User: The target is a CARDB domain-containing protein: MPRTNIATTQATRSGTVLPAATAGDVTNGNSTANDGRVVLIVRNTGASSRTITFQTNVSVDGLTAPVRSETIPAGETQVFGPFSPNDYGTVLAYNVDNAELTVQALRV

The starting minibinder is: SAELQRRIRLVRKIMGMLEARYQRVAGYYRSVAANGGSSRADIDEAAAEAKEVTAEYIVTKAYLEAKLRELLAQQ

Predicted starting complex, target first:
């Protein structure tokens, strides 16, 4: 099954209304188009620490770099990025361990 | 050669990303273990992840170090 896509919203000098937060898709994972100017706003709406994991896109001789995991304490919102396309690909692929992690994607 | 140098840079980059993953997971476990408010379940989860990541780190680091030595010998 394909990952659930979360589209970016372009930040502007005049200001941009934040997009609605999207609960992470525990089953299929998530994706966001990535040109190197994307940040993710990730909020933990739950009472336990939760983890978002970013797939990487670096390999040599069949060995792929490990995933990048970030654990977010209960009630915190953290902003991640930008993500180099050389390291993460032109499609940022990520997985949440619980739908209590919500995501908003911005292009800066 | 340009191709050899590119492969050396990629191996070093992957080694750095591996190190970063290890340090982040180990750091999180230390933080949860030091926090008097952490539940036993949270501590056990962090410990299990740290154990798995440490095992992967040891094996993969050894492989990457050997690969780097091979590439450097070709210079």
């Amino acid at each position: 099954m394909p990952r659930t896509n979360i589209a970016t919203t372009q930040a502007t000098r005049s200001g941009t209304v934040l997009p609605a937060a999207t609960a992470g898709d525990v089953t299929n994972g998530n994706s966001t188009a990535n040109d190197g100017r994307v940040v993710l706003i990730v909020r933990n709406t739950g009472a336990s620490s939760r983890t978002i994991t970013f797939q990487t896109n670096v390999s040599v001789d069949g060995l792929t770099a490990p995933v990048r995991s970030e654990t977010i304490p209960a009630g915190e919102t953290q902003v991640f990025g930008p993500f180099s396309p050389n390291d993460y690909g032109t499609v940022l692929a990520y997985n949440v361990d619980n739908a209590e992690l919500t995501v908003q994607a911005l292009r800066v | 050669s340009a191709e050899l140098q590119r492969r050396i840079r990629l191996v070093r980059k992957i080694m750095g990303m591996l190190e970063a993953r290890y340090q982040r997971v180990a750091g999180y476990y230390r933080s949860v273990a030091a926090n008097g408010g952490s539940s036993r379940a949270d501590i056990d989860e962090a410990a299990a992840e740290a154990k798995e990541v440490t095992a992967e780190y040891i094996v993969t680091k050894a492989y990457l170090e050997a690969k780097l030595r091979e590439l450097l010998a070709q210079q």

Model: Every structure and effect on binding here is a prediction model's presumably reasonable guess, not a measurement.

User: What does A41E do in the binder's second helix?

Model: It is predicted to be harmless. Neither alanine nor glutamate keeps a steady contact with the target. Binder Arg21 gains a hydrogen bond to target Ser69, but the starting design remains the reference, the best so far.

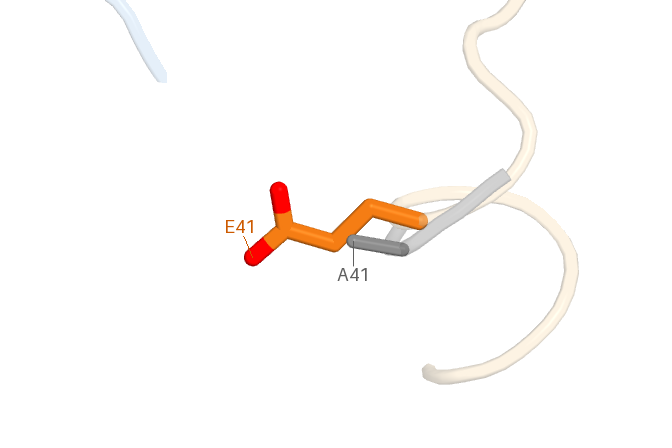
A41E, with the old side chain gray and the new orange; target residues, blue in close-ups, are too distant to appear. Dashes in these pictures mark polar contacts in a single prediction; the description keeps to bonds found in a majority of the models.

User: And R21K, in the first helix?

Model: The calculation disfavors it. Arginine rests against target Pro66 and Val67 and hydrogen-bonds to the Val67 backbone. The lysine variant cannot be placed reliably, so losing that bond is only a possible explanation.

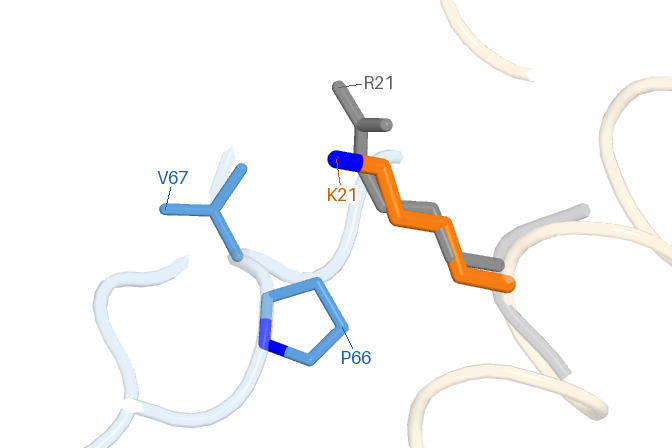
R21K beside target Pro66 and Val67.

User: What about I14L, in the same helix?

Model: This variant is less likely to bind, by the model. Isoleucine nestles among target loop residues Val58, Ser59, Val60 and Ala65. Leucine branches differently and may fit less well, though its pose is uncertain.

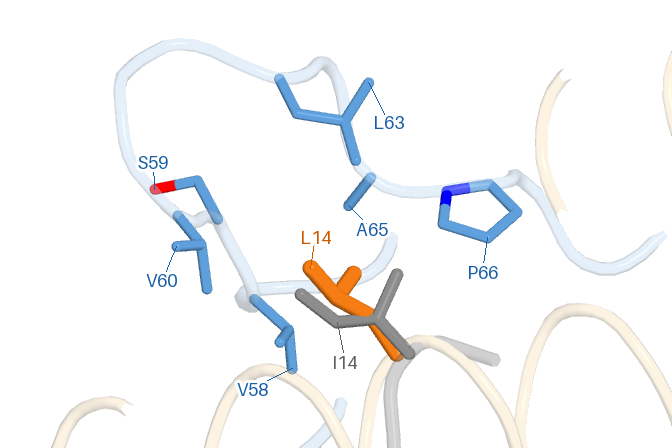
I14L among target Val58, Ser59, Val60, Leu63, Ala65 and Pro66.

User: How does K67L fare in the second helix?

Model: It is predicted to be very harmful. Lysine forms a salt bridge with target Asp61. No dependable pose emerges with leucine, but an uncharged side chain cannot keep that pairing.

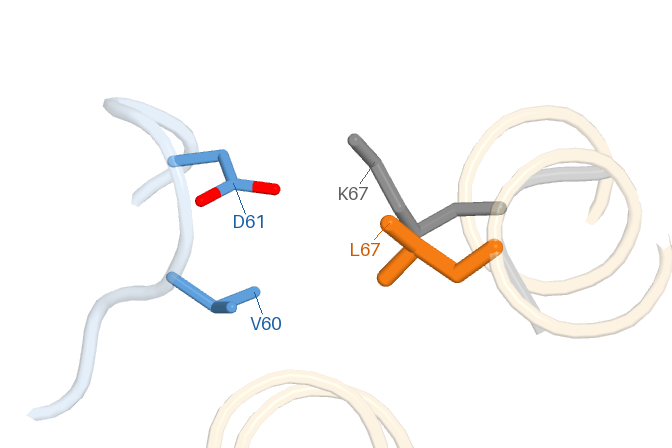
K67L overlaid on the reference pose, near target Val60 and Asp61.

User: What happens with Y63K, one turn earlier?

Model: The calculation strongly favors it, and it becomes the reference. Both side chains lie against the target's Leu63. Elsewhere, binder Arg7 gains contact with target Val60, binder Ile14 trades target Val60 for Thr64, and binder Arg21 hydrogen-bonds to target Ser69. The binder may settle differently, since the local contact alone does not explain the gain.

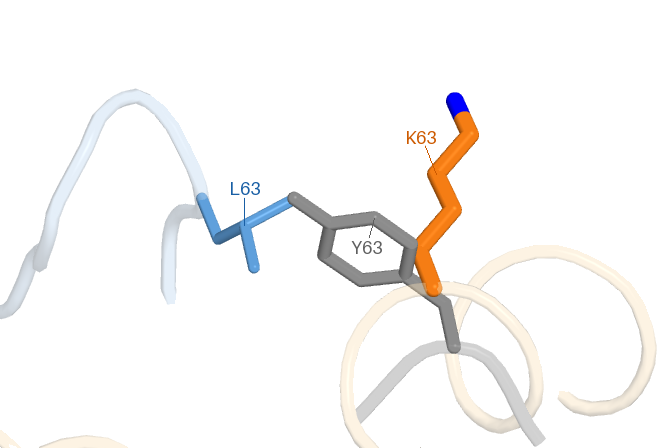
Y63K next to target Leu63.

User: With Lys63 kept, what does K13Y do in the first helix?

Model: Binding becomes much less likely, by the model. Lys13 touches target Val58 and pairs with the negatively charged Asp87. Tyrosine gives no trustworthy pose; its bulky, neutral ring may be a poor partner for that aspartate.

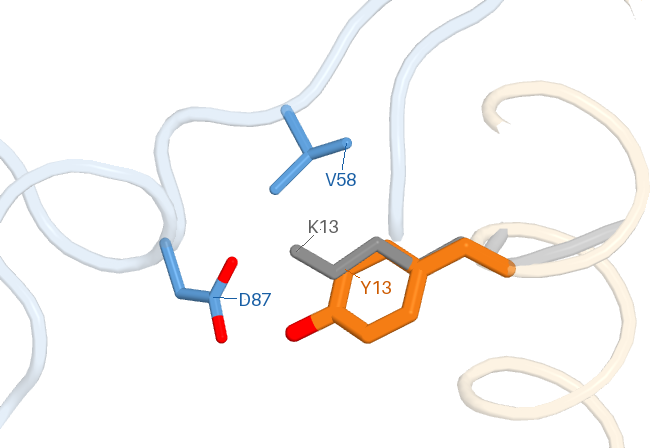
K13Y overlaid on the reference pose, with target Val58 and Asp87.

User: And L64Y, in the second helix?

Model: This step is strongly disfavored by the calculation. Tyrosine keeps leucine's contact with target Leu63 and adds a hydrogen bond to the target's Thr64 backbone, while binder Arg21 loses contact with target Val67. Perhaps the larger ring shifts the binder at a cost the new bond cannot repay.

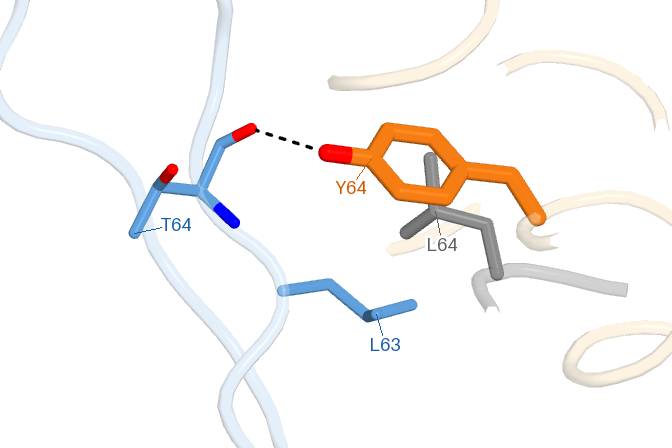
L64Y beside target Leu63 and Thr64.

User: How does I14L behave alongside Lys63?

Model: It is predicted to be very harmful. Leucine retains isoleucine's contacts with target Val58, Ser59, Thr64 and Ala65 and adds Leu63, while binder Arg21 gains a bond to the target's Val67 backbone. These contacts do not explain the loss, though both leucine results suggest that shape matters here.

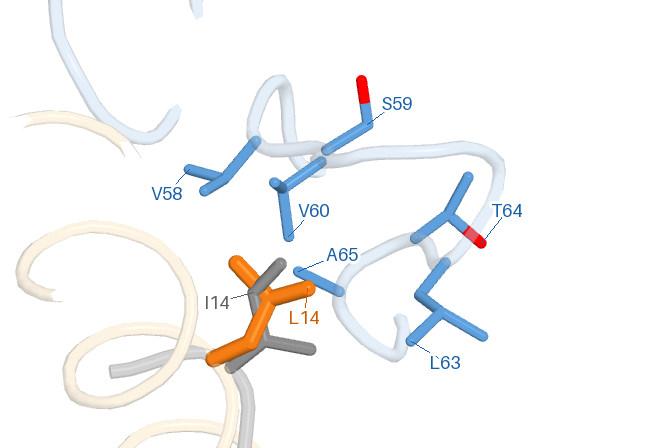
I14L among target Val58, Ser59, Val60, Leu63, Thr64 and Ala65.

User: What about M17V, a turn further along?

Model: The calculation heavily disfavors it. Methionine spans target Thr56, Val58 and Ala65. The variant's placement is uncertain, but valine is probably too short to cover that patch, and it suits helices less well.

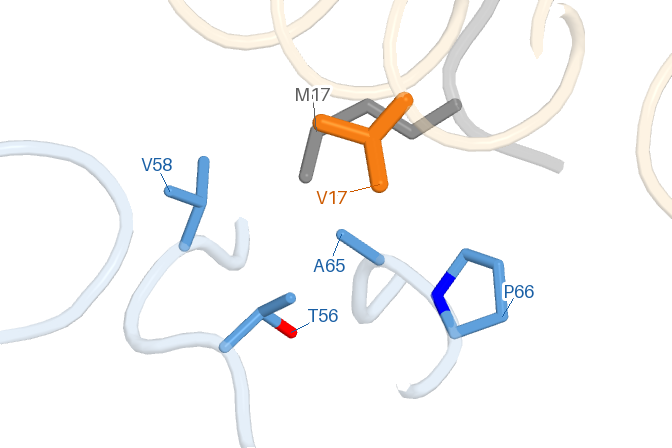
M17V with target Thr56, Val58, Ala65 and Pro66.

User: What does R21Q do?

Model: It is predicted to be helpful and joins Lys63 in the reference. Arginine touches target Pro66 and Val67 and hydrogen-bonds to Ser69. Glutamine touches target Pro66 and Arg68 and bonds to both the backbone and side chain of Ser69. Binder Arg24 also gains contact with target Arg68. An amide can both donate and accept hydrogen bonds, which may suit this strand.

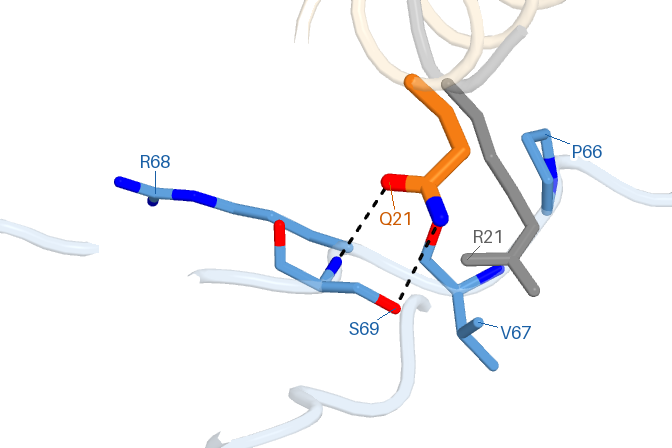
R21Q facing target Pro66, Val67, Arg68 and Ser69.

User: And A41E on this reference?

Model: The calculation is indifferent, so alanine stays. It has no lasting target contact, and glutamate only grazes target Ser48, suggesting a peripheral position.

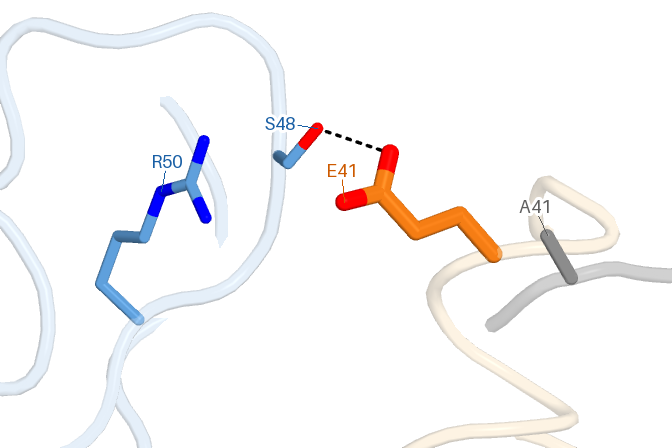
A41E near target Ser48 and Arg50.

User: How does K13H fare?

Model: The design is about as likely to bind, by the model, and Lys13 stays. Histidine gives up target Val58 but still touches Asp87, with a hydrogen bond replacing the salt bridge. Binder Val11 and Ile14 gain contact with target Val60, and binder Met17 with target Asp87. A polar partner for that aspartate may be enough.

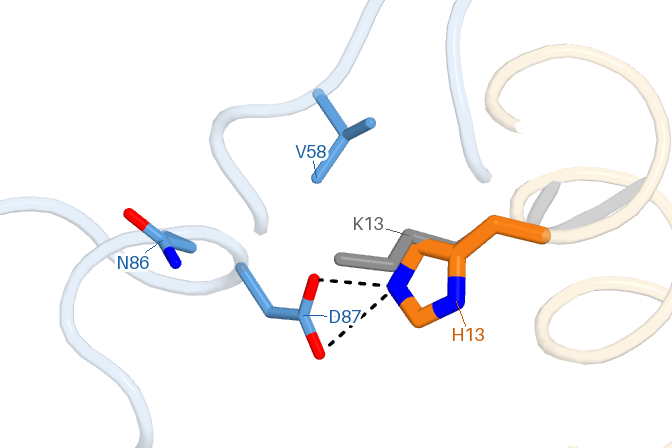
K13H with target Val58, Asn86 and Asp87.

User: What about Q21N?

Model: This replacement is disfavored by the calculation. Asparagine bonds to the backbone of target Val67 and Ser69, but loses glutamine's packing with Pro66 and Arg68 and its bond to the Ser69 side chain. Being one carbon shorter seems to cost more than new bonds between binder Asp42 and target Ser49 return.

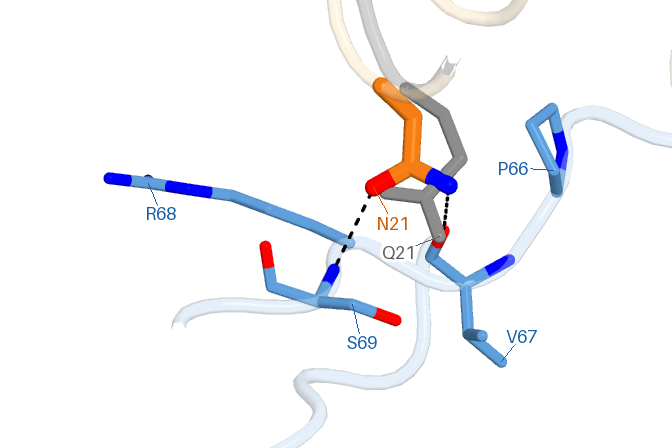
Q21N beside target Pro66, Val67, Arg68 and Ser69.

User: What does E49L do in the second helix?

Model: It makes binding more likely, by the model, and is carried forward. Glutamate has no stable target contact, while leucine brushes target Thr51, Ser69 and Thr71. Binder Asp42 gains hydrogen bonds to target Ser49, and binder Gln21 to the target's Val67 backbone, though binder Arg24 loses one to the target's Ser69 backbone. Leucine's contacts are so light that the benefit may be indirect.

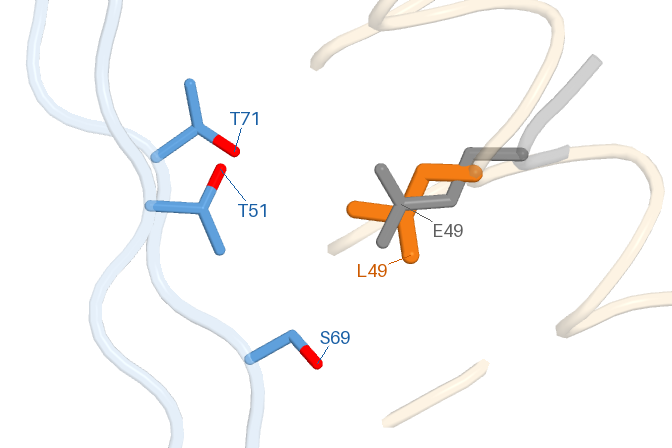
E49L opposite target Thr51, Ser69 and Thr71.

User: And R7P, early in the first helix?

Model: It is predicted to be harmful. Arginine lies against target Val60 and forms a salt bridge with Asp61, whereas proline merely skims Val60 and may distort the helix. Binder Gln21 gains packing with target Ser69 but loses its bond to Val67.

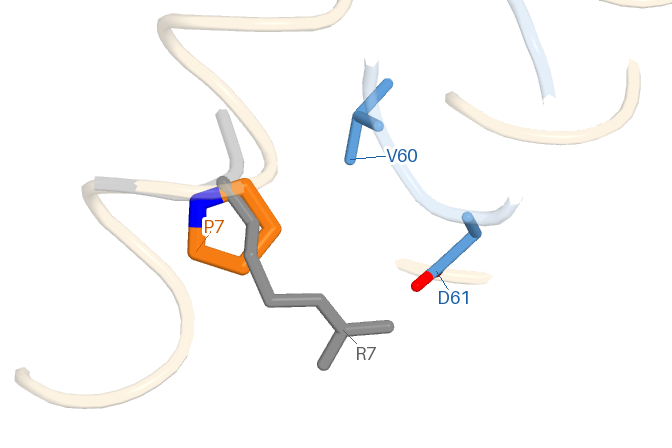
R7P near target Val60 and Asp61.

User: What happens with Q21W?

Model: The design is far less likely to bind, by the model. Tryptophan leans on target Pro66 and Val67 but makes none of glutamine's hydrogen bonds. Binder Ile14 also parts from target Thr64, and binder Arg24 from target Arg68, suggesting that the large ring displaces the helix.

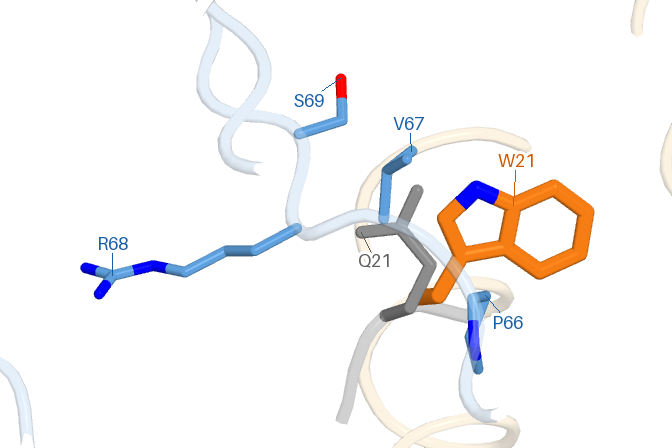
Q21W with target Pro66, Val67, Arg68 and Ser69.

User: How about K63I?

Model: This step is predicted to be harmless, and the reference stands. Isoleucine touches target Leu63 as lysine does, while hydrogen bonds from binder Gln21 to target Val67 and binder Tyr28 to target Ser49 disappear. The earlier gain here may therefore owe more to removing tyrosine than to adding charge.

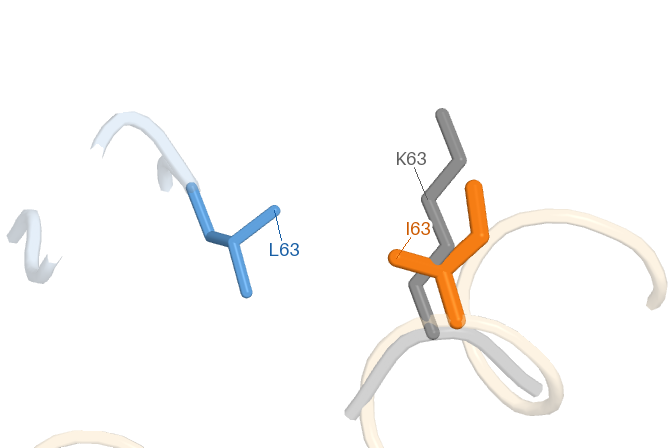
K63I next to target Leu63.

User: Which design comes out best overall?

Model: The calculation strongly favors the design with Y63K, R21Q and E49L over the start, and its interface is confidently predicted: SAELQRRIRLVRKIMGMLEAQYQRVAGYYRSVAANGGSSRADIDEAAALAKEVTAEYIVTKAKLEAKLRELLAQQ

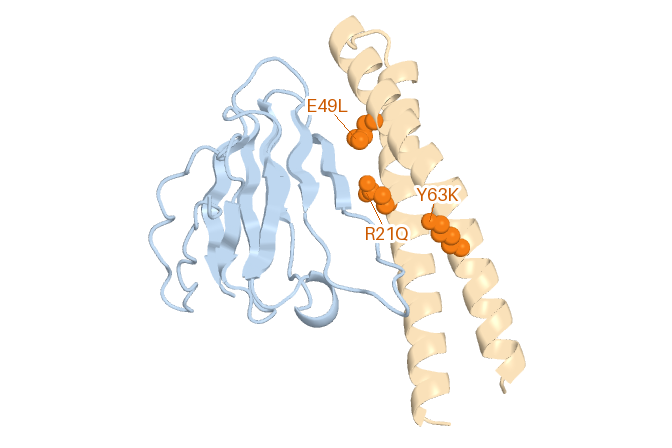
The final complex, with the target pale blue, the binder pale orange, and Gln21, Leu49 and Lys63 as orange spheres.

User: What does this target want from a binder?

Model: The predictions favor nonpolar side chains along the target loop from Thr56 to Pro66, supplied by binder Leu10, Ile14, Met17, Leu18 and Leu64. Around them, they favor positive charges at binder positions 7 and 67 for target Asp61, and lysine or histidine at binder position 13 for target Asp87.

Further along, glutamine is preferred at binder position 21, bonding to target Val67 and Ser69, and leucine is preferred to glutamate at binder position 49. Binder Arg24 pairs with target Glu70, and binder Tyr28 and Asp42 bond to target Ser49, though no replacement tests them. Binder position 63 accepts lysine or isoleucine, and 41 alanine or glutamate.

In the binder, the predictions argue against tyrosine at 13, 63 or 64, leucine at 14 or 67, valine at 17, proline at 7, and lysine, asparagine or tryptophan at 21.